# Mutating an antibody Fv against a Bacillus helix-turn-helix regulator

The target, a helix-turn-helix transcriptional regulator from Bacillus: MKQQKFTIKQARNISGLTQPEMAKRLGMSLSSYIEYENYKFDFRISKAIKFSFITGVSFDDIIFLNENYTSSAM

The starting antibody Fv: VH: EVQLVESGGGLVQPGGSLRLSCAASGFTIFNSTLHWVRQAPGKGLEWVARINPVVGVTRYADSVKGRFTISADTSKNTAYLQMNSLRAEDTAVYYCSRFPSRSGNAFAVWGQGTLVTVSS VL: DIQMTQSPSSLSASVGDRVTITCRASQDIDNDLAWYQQKPGKAPKLLIYSADNLQSGVPSRFSGSRSGTDFTLTISSLQPEDFATYYCQQFYSTTYTFGQGTKVEIK

Backbone model:
Amino acid sequence: MKQQKFTIKQARNISGLTQPEMAKRLGMSLSSYIEYENYKFDFRISKAIKFSFITGVSFDDIIFLNENYTSSAM
Amino acid sequence: EVQLVESGGGLVQPGGSLRLSCAASGFTIFNSTLHWVRQAPGKGLEWVARINPVVGVTRYADSVKGRFTISADTSKNTAYLQMNSLRAEDTAVYYCSRFPSRSGNAFAVWGQGTLVTVSS
Amino acid sequence: DIQMTQSPSSLSASVGDRVTITCRASQDIDNDLAWYQQKPGKAPKLLIYSADNLQSGVPSRFSGSRSGTDFTLTISSLQPEDFATYYCQQFYSTTYTFGQGTKVEIK
């Protein structure tokens, strides 16, 4: 059976939380959360696990590392 | 087998109250976002409310905000919609739906619906 | 609220025809759109999620696509069982909205 994968933004939308609400529950600033949601930086594993728990989406079904999304060069 | 069963619909006068139930079986609602969607006779679908039982976050359509309250009792595996200050335009079939987790292929598990009629 | 405008409101087509239904969002919603089929007296059935992903068990004649804020559901070869009303729904916002529906009649 093919497993559906979701982006971080899609998983947050499934949870029903806004970006500010998710940032608060993950213990980070809104601006930091937005950078993670846009794949500018990778979540630490502890934040990724908490994100998965809050959203109810299995950790393995969330794309936490997406090579197709461009971050700042360097 | 995954099922949602709505109940509690009926005839009620304007200004009245009614509580709908959505009993889930074949999965636990703890890890699911549950929704109410309604359809007035001969009309399209209208999303009403959602709840994330893990964190208790709720959202409502503007048309029902302040009058309807969605809740969940994970110990009974049941979601509820408390409808207060009912109006004629609230007349509809009310569906409970699961916005699916990706753990299965079920993006929308729907019940059969329960009819609410608001009429004097 | 994000408004979803479907067109046409209804259409008639013959078995074997290619049918397209369009849904326009009032703002950018990325790919956060689903398509549903509803037959009379039944609950809606999910066809397409995330704009172009076919739900398991849905025939391959159904497909979805996106161009900007315009989303299209296509039935490549209409079958008699495809008589139904079709709805789009955005899930970009935490408050959802549906299009007004498109009734497909088989002639």
């Amino acid at each position: 059976m093919k497993q559906q994968k979701f982006t971080i933004k899609q998983a947050r939308n499934i949870s029903g939380l806004t970006q500010p609400e998710m940032a608060k529950r993950l213990g980070m600033s809104l601006s930091s959360y937005i950078e993670y949601e846009n794949y500018k930086f990778d979540f630490r594993i502890s934040k990724a696990i908490k994100f998965s728990f809050i959203t109810g989406v299995s950790f393995d079904d969330i794309i936490f590392l997406n090579e197709n999304y461009t971050s700042s060069a360097m | 087998e995954v099922q949602l069963v709505e109940s509690g619909g009926g005839l009620v006068q304007p200004g009245g109250s009614l509580r709908l139930s959505c009993a889930a079986s074949g999965f636990t609602i703890f890890n699911s976002t549950l929704h109410w969607v309604r359809q007035a006779p001969g009309k399209g679908l209208e999303w009403v409310a959602r709840i994330n039982p893990v964190v208790g976050v709720t959202r409502y359509a503007d048309s029902v905000k302040g009058r309807f309250t969605i809740s969940a009792d994970t110990s009974k595996n049941t979601a509820y919609l408390q409808m207060n200050s009912l109006r004629a335009e609230d007349t509809a079939v009310y569906y409970c739906s699961r916005f699916p987790s990706r753990s299965g292929n079920a993006f929308a598990v729907w019940g059969q619906g329960t009819l609410v009629t608001v009429s004097s | 609220d994000i408004q979803m405008t479907q067109s046409p409101s209804s259409l008639s087509a013959s078995v074997g025809d290619r049918v397209t239904i369009t849904c326009r969002a009032s703002q950018d919603i990325d790919n956060d759109l689903a398509w549903y089929q509803q037959k009379p007296g039944k609950a809606p059935k999910l066809l397409i999620y995330s704009a172009d992903n076919l739900q398991s068990g849905v025939p391959s004649r159904f497909s979805g696509s996106r161009s900007g804020t315009d989303f299209t559901l296509t039935i490549s070869s209409l079958q008699p069982e495809d008589f139904a009303t079709y709805y789009c729904q955005q899930f970009y916002s935490t408050t959802y909205t549906f299009g007004q529906g498109t009734k497909v009649e088989i002639k």

The site spans target Gln4 and Phe6, a helical stretch from Lys9 to Ser15, and the loop from Gly16 to Thr18. It also takes in Glu21, Arg25, Phe53 to Ser58, and Asp61.

All structures and binding changes here are computed predictions, not observations. Binder residues are labelled heavy or light, and all others belong to the target. Numbering is sequential along each chain. Each design is built on and compared with the reference, the best design so far.

## 1. Heavy Phe30Arg and Thr33Ile

Problem: In CDR-H1, heavy Phe30 rests against target Phe53, and heavy Thr33 hydrogen-bonds to the Ile14 backbone. Would heavy Phe30Arg with Thr33Ile hurt the binder's grip?

Solution: Yes, predicted binding is far weaker. No reliable pose emerges, so contacts cannot explain the loss.

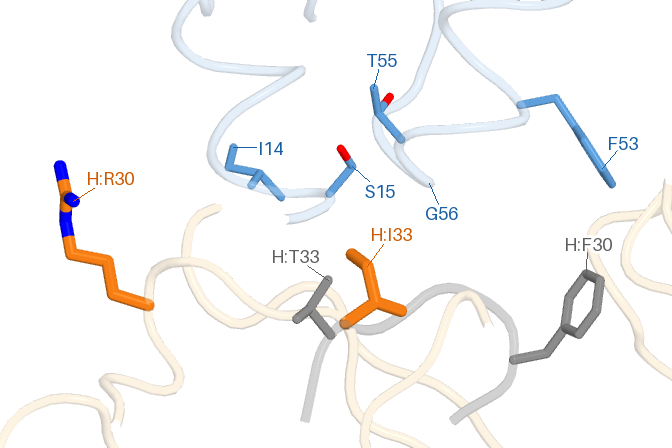
Heavy Phe30Arg and Thr33Ile near target Ile14 and Phe53, with old side chains gray, new ones orange and target residues blue. Here and below, any dashes link polar atoms that lie close in one sampled model; only those that persist from model to model count as bonds in the text.

## 2. Heavy Thr33Ile and Phe107Leu

Problem: Heavy Thr33 bonds to the Ile14 backbone, while heavy Phe107 in CDR-H3 lies against Gln4 and Phe6. Will heavy Thr33Ile with Phe107Leu let the binder engage more strongly?

Solution: No, about as strongly in the prediction, so the reference stays. The isoleucine meets Ile14 and Ser15, the leucine only grazes Phe6, and light Asp32 loses its salt bridge to Lys9. Gains and losses may cancel.

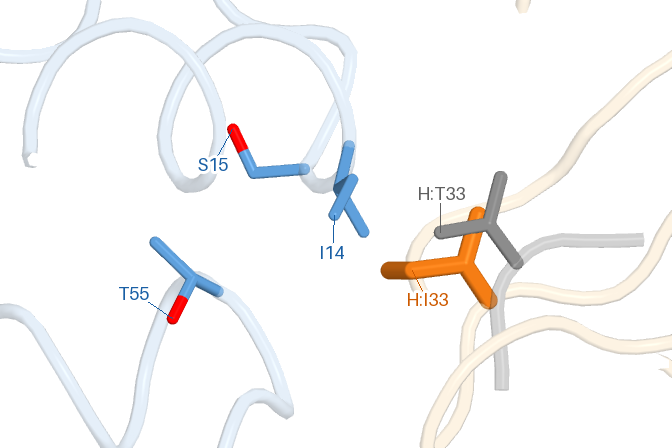
Heavy Thr33Ile beside target Ile14, Ser15 and Thr55.

## 3. Heavy Asn52Leu

Problem: Heavy Asn52 in CDR-H2 hydrogen-bonds to the backbones of Ser15 and Ile54. Which way does heavy Asn52Leu move binding?

Solution: Steeply downward, by prediction. There is no dependable pose to inspect, but leucine's inability to form side-chain hydrogen bonds is a plausible cause.

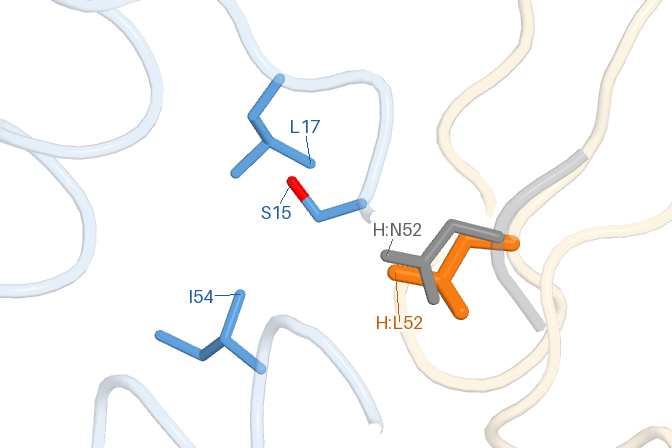
Heavy Asn52Leu laid onto the reference pose, near target Ser15, Leu17 and Ile54.

## 4. Heavy Asn105Leu

Problem: Heavy Asn105 in CDR-H3 has no lasting target contact. Would heavy Asn105Leu weaken the grip?

Solution: No, predicted binding improves, and this becomes the reference. Leucine settles against Phe6, Gln10 and Ile14, probably burying a largely nonpolar patch that suits asparagine poorly. The pose shifts: heavy Asn52 trades its Ile54 backbone bond for one to Ile14, heavy Thr33 loses its own bond there, and heavy Val54 leaves Phe53.

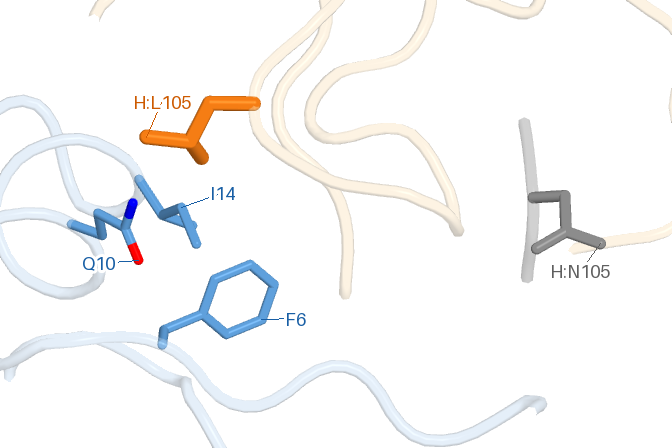
Heavy Asn105Leu among target Phe6, Gln10 and Ile14, with the old binder laid onto the new pose.

## 5. Heavy Arg50Pro and Pro100Arg

Problem: Heavy Arg50 in CDR-H2 hydrogen-bonds to the Asn13 and Ile14 backbones, and heavy Pro100 in CDR-H3 sits against Phe6 and Ile14. Will heavy Arg50Pro with Pro100Arg strengthen engagement?

Solution: No, modelled binding is far weaker. No pose is trustworthy, though lost hydrogen bonds and a bulky charge beside nonpolar residues could both contribute.

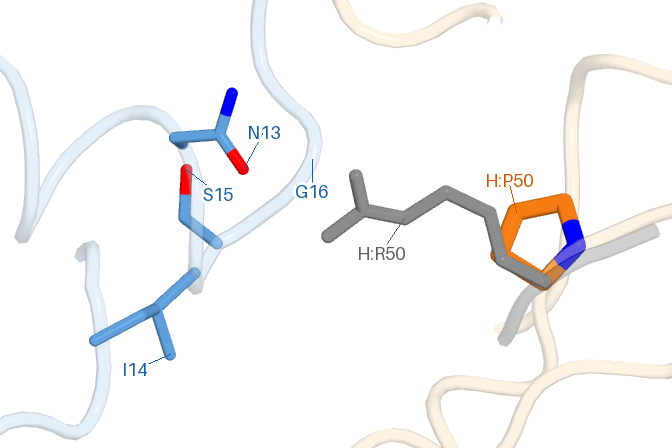
Heavy Arg50Pro laid onto the reference pose, beside target Asn13 to Gly16.

## 6. Heavy Val57Ile and Gly104Val, light Thr94Val

Problem: Heavy Val57 in CDR-H2 covers Gly16 and Leu17, heavy Gly104 in CDR-H3 brushes Gln4, and light Thr94 in CDR-L3 meets Gly16. In which direction do heavy Val57Ile, heavy Gly104Val and light Thr94Val take binding?

Solution: Upward: predicted binding improves, and all three join the reference. Heavy Ile57 and light Val94 keep the same partners, heavy Val104 has no steady contact, and light Asp30 gains a salt bridge to Lys9. More nonpolar cover around Gly16 may help, but no single mutation can be credited.

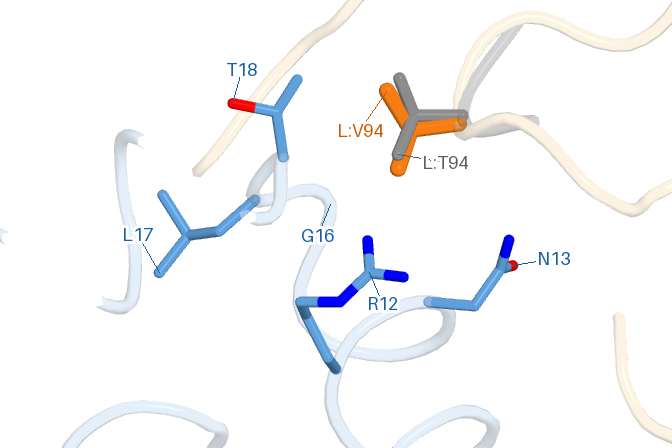
Light Thr94Val near target Asn13, Gly16 and Leu17.

## 7. Heavy Arg50Pro and Leu105Phe

Problem: Heavy Arg50 bonds to the Asn13 and Ile14 backbones, and heavy Leu105 now contacts Phe6 and Gln10. Would heavy Arg50Pro with Leu105Phe hurt the grip?

Solution: Yes, binding is expected to weaken. Phenylalanine reaches Gln10, Asn13 and Ile14, but proline makes no stable contact and heavy Asn52 loses its Ile14 bond. The new packing probably cannot repay the missing hydrogen bonds.

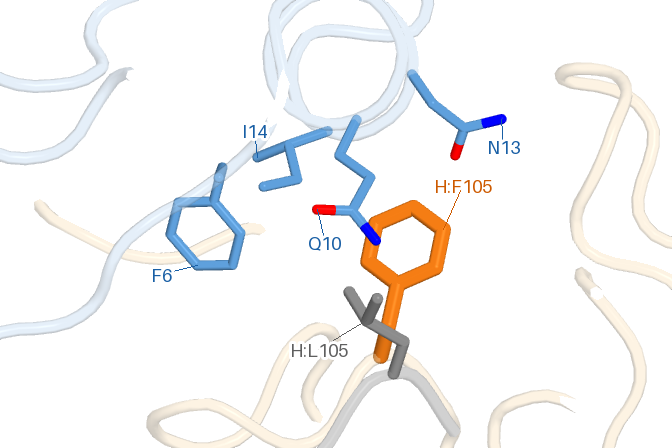
Heavy Leu105Phe with target Phe6, Gln10, Asn13 and Ile14.

## 8. Heavy Asn52Pro

Problem: Heavy Asn52 bonds to the Ile14 backbone and leans on Ser15. Will heavy Asn52Pro make the binder engage more strongly?

Solution: No, far less strongly, as modelled. Proline only skims both residues. It cannot donate a hydrogen bond, and a new backbone bond between heavy Ile57 and Ser15 is apparently no substitute.

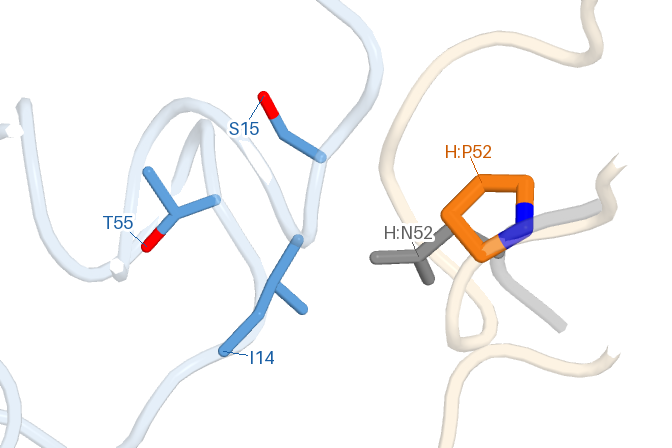
Heavy Asn52Pro near target Ile14, Ser15 and Thr55.

## 9. Heavy Pro100Glu, light Phe91Tyr and Tyr92Asp

Problem: Heavy Pro100 rests on Phe6 and Ile14. In CDR-L3, the backbone of light Phe91 bonds to Asn13, and light Tyr92 grazes Lys9 and Asn13. Which way does binding go with heavy Pro100Glu, light Phe91Tyr and light Tyr92Asp?

Solution: Downward: predicted binding deteriorates. The aspartate forms a salt bridge with Lys9 and the new tyrosine keeps the backbone bond, but the glutamate finds no steady partner. Lost nonpolar packing may contribute, as may the added hydroxyl.

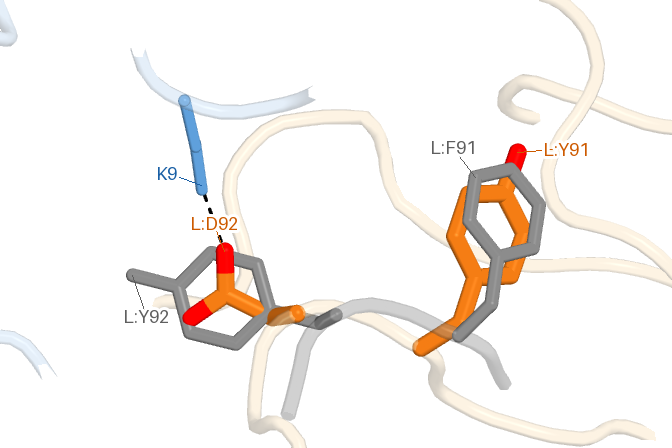
Light Tyr92Asp and Phe91Tyr with target Lys9.

## 10. Heavy Thr33Tyr and Asn52His

Problem: Heavy Thr33 lies against Ile14, while heavy Asn52 bonds to that residue's backbone and contacts Ser15. Would heavy Thr33Tyr with Asn52His loosen the grip?

Solution: Yes, severely in the prediction. Tyrosine meets Ile14 and Ser15 and bonds to the Thr55 backbone, but histidine hardly reaches Thr55 and Gly56, and light Asp30 loses its salt bridge. Two rings may be too bulky to preserve the Ile14 bond.

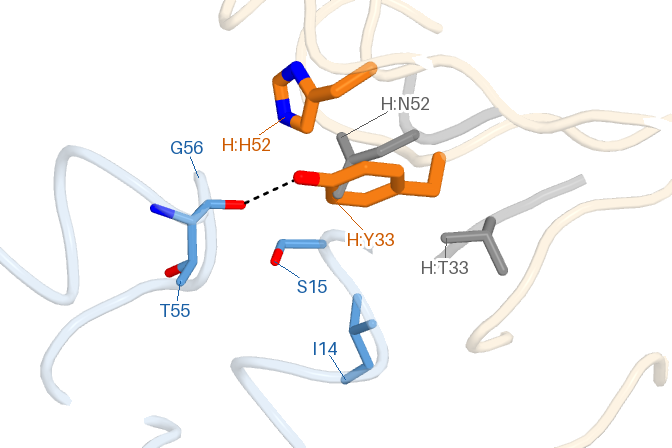
Heavy Thr33Tyr and Asn52His near target Ile14, Ser15, Thr55 and Gly56.

## 11. Heavy Arg50Leu, Arg59Gly and Phe99Leu

Problem: Heavy Arg50 bonds to the Asn13 and Ile14 backbones. Heavy Arg59, also in CDR-H2, bonds to the Gly16 backbone and pairs with Glu21, while heavy Phe99 in CDR-H3 brushes Asn13. Will heavy Arg50Leu, Arg59Gly and Phe99Leu tighten engagement?

Solution: No, computed binding is far weaker. In a shifted pose, heavy Leu50 meets Gly16, heavy Leu99 grazes Ile14, and the glycine holds nothing. Losing both arginines' polar contacts is the likely cost.

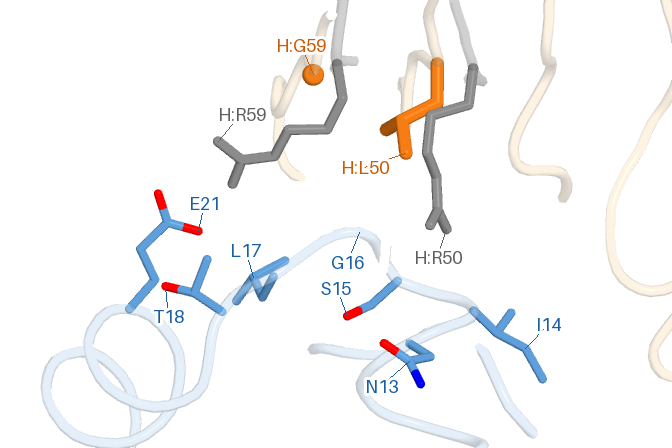
Heavy Arg50Leu and Arg59Gly beside target Asn13 to Thr18 and Glu21.

## 12. Heavy Ile29Val and Arg102Ser

Problem: Heavy Ile29 in CDR-H1 has no steady target contact, and heavy Arg102 in CDR-H3 only skims Gln4 and Phe6. In which direction, if any, do heavy Ile29Val and Arg102Ser move binding?

Solution: Upward: modelled binding improves, and both enter the reference. Contacts at these positions are unchanged and explain little. Heavy Asn31 gains packing against Phe6, so the benefit may be indirect.

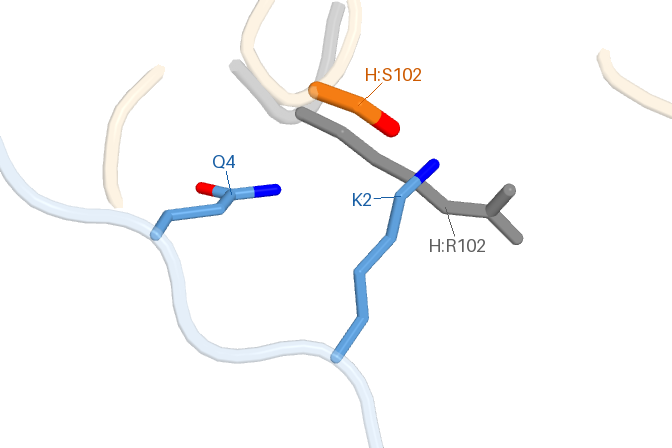
Heavy Arg102Ser near target Lys2 and Gln4.

## 13. Heavy Thr33Val, Leu34Met and Ser103Thr

Problem: Heavy Thr33 contacts Ile14, neighbouring heavy Leu34 has no stable target contact, and heavy Ser103 in CDR-H3 grazes Gln4. Would heavy Thr33Val, Leu34Met and Ser103Thr hurt the grip?

Solution: Yes, predicted binding weakens. Valine keeps the Ile14 contact, methionine makes none, and the new threonine presses on Gln4. Heavy Asn31, however, loses its Phe6 packing and its hydrogen bond to Asp61, which may explain the decline.

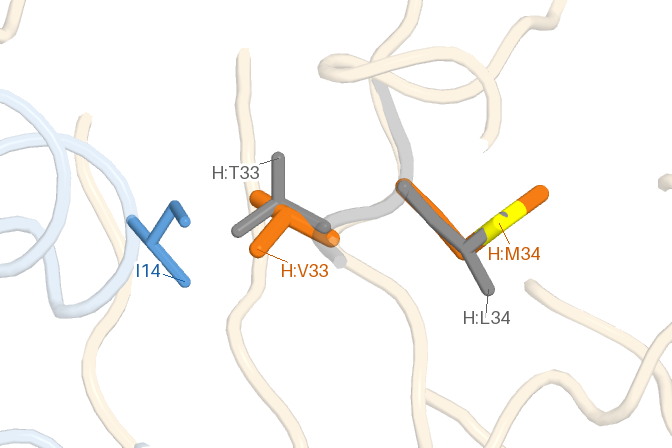
Heavy Thr33Val and Leu34Met with target Ile14.

## 14. Heavy Asn31Asp and Arg50Lys

Problem: Heavy Asn31 in CDR-H1 contacts Phe6 and bonds to Asp61. Heavy Arg50 bonds to the Asn13 side chain and the Asn13 and Ile14 backbones. Will heavy Asn31Asp with Arg50Lys strengthen engagement?

Solution: No, binding is expected to be far weaker. The aspartate disengages, perhaps repelled by Asp61. Lysine only brushes Asn13 and Gly16, suggesting that charge alone cannot replace arginine's branched array of hydrogen-bond donors.

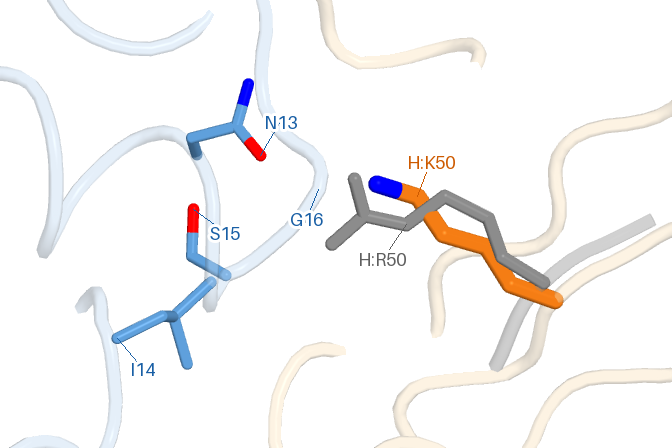
Heavy Arg50Lys beside target Asn13 to Gly16.

## 15. Heavy Leu105Arg, light Asp30Pro and Tyr96Phe

Problem: Heavy Leu105 rests on Gln10, light Asp30 in CDR-L1 pairs with Lys9, and light Tyr96 in CDR-L3 packs against and bonds to Asn13. Which way do heavy Leu105Arg, light Asp30Pro and light Tyr96Phe send binding?

Solution: Sharply downward, by prediction. Arginine lies along Phe6 and Gln10, but proline forfeits the salt bridge, and phenylalanine, lacking a hydroxyl, scarcely contacts Asn13. These polar losses probably matter, though their shares are unknown.

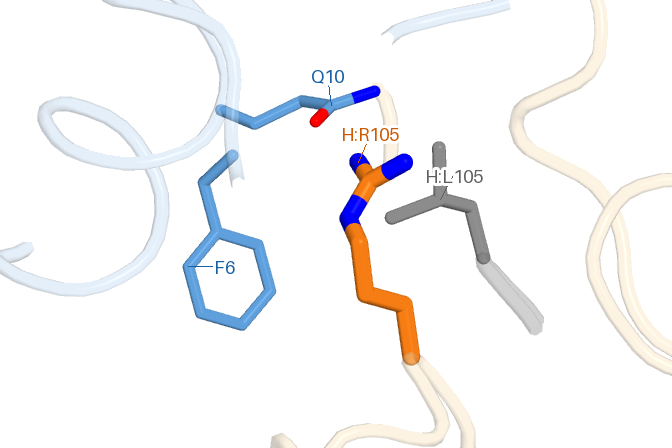
Heavy Leu105Arg near target Phe6 and Gln10.

## 16. Light Phe91Tyr

Problem: Light Phe91 bonds to Asn13 through its own backbone. Would light Phe91Tyr alone hurt the grip?

Solution: Yes, modelled binding weakens. The backbone bond survives, yet contacts rearrange elsewhere, and heavy Asn31 lets go of Phe6 and Asp61. The extra hydroxyl may disturb how the loops sit together.

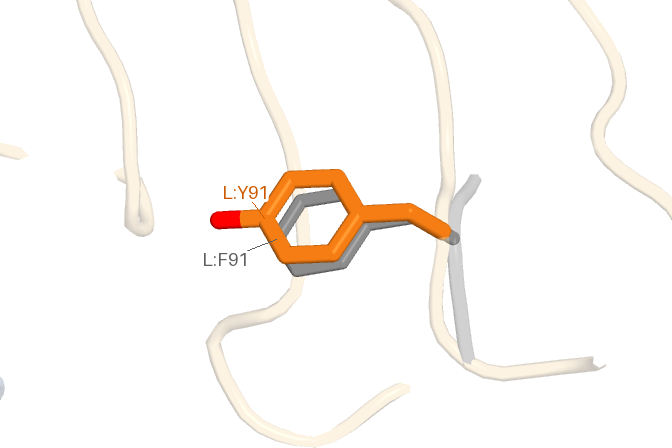
Light Phe91Tyr, with no target residue close enough to draw.

## What this target wants

The best design is design 12: VH: EVQLVESGGGLVQPGGSLRLSCAASGFTVFNSTLHWVRQAPGKGLEWVARINPVVGITRYADSVKGRFTISADTSKNTAYLQMNSLRAEDTAVYYCSRFPSSSVLAFAVWGQGTLVTVSS VL: DIQMTQSPSSLSASVGDRVTITCRASQDIDNDLAWYQQKPGKAPKLLIYSADNLQSGVPSRFSGSRSGTDFTLTISSLQPEDFATYYCQQFYSVTYTFGQGTKVEIK

It carries heavy Ile29Val, Val57Ile, Arg102Ser, Gly104Val and Asn105Leu, plus light Thr94Val. It is predicted to bind far better than the start, with a confidently modelled interface.

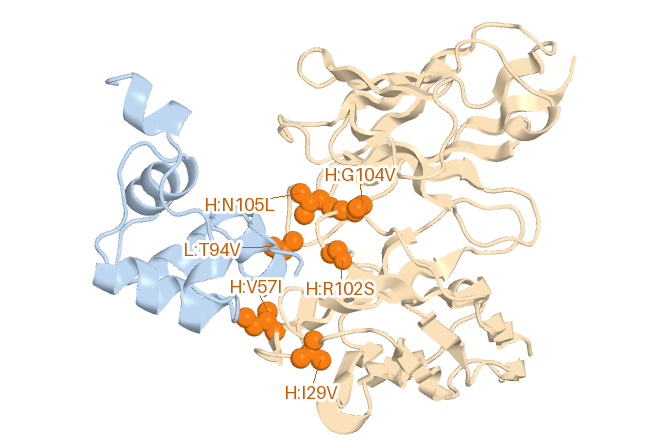
The final complex, with the target pale blue, the binder pale orange and the mutated side chains as orange spheres.

The predictions favor hydrogen-bond donors facing the target backbone from Asn13 to Gly16: heavy Arg50, heavy Asn52 and heavy Arg59, which also pairs with Glu21. Light Tyr96 and the backbones of light Phe91 and Ser93 hold Asn13, while acidic light Asp30 and Asp32 meet Lys9. Neutral heavy Asn31 links Phe6 and Asp61.

Around these bonds they favor nonpolar packing, with heavy Pro100 and Leu105 on the Phe6, Gln10 and Ile14 patch, and heavy Ile57 and light Val94 at Gly16. Only the leucine's benefit is shown in isolation.

They disfavor replacing heavy Asn52 or adding a hydroxyl to light Phe91. Every design that replaces heavy Arg50, or puts a charge at heavy 31, 100 or 105, also fares worse, though always alongside other mutations. Overall, the predictions favor adding packing while keeping the hydrogen bonds of heavy Arg50 and Asn52.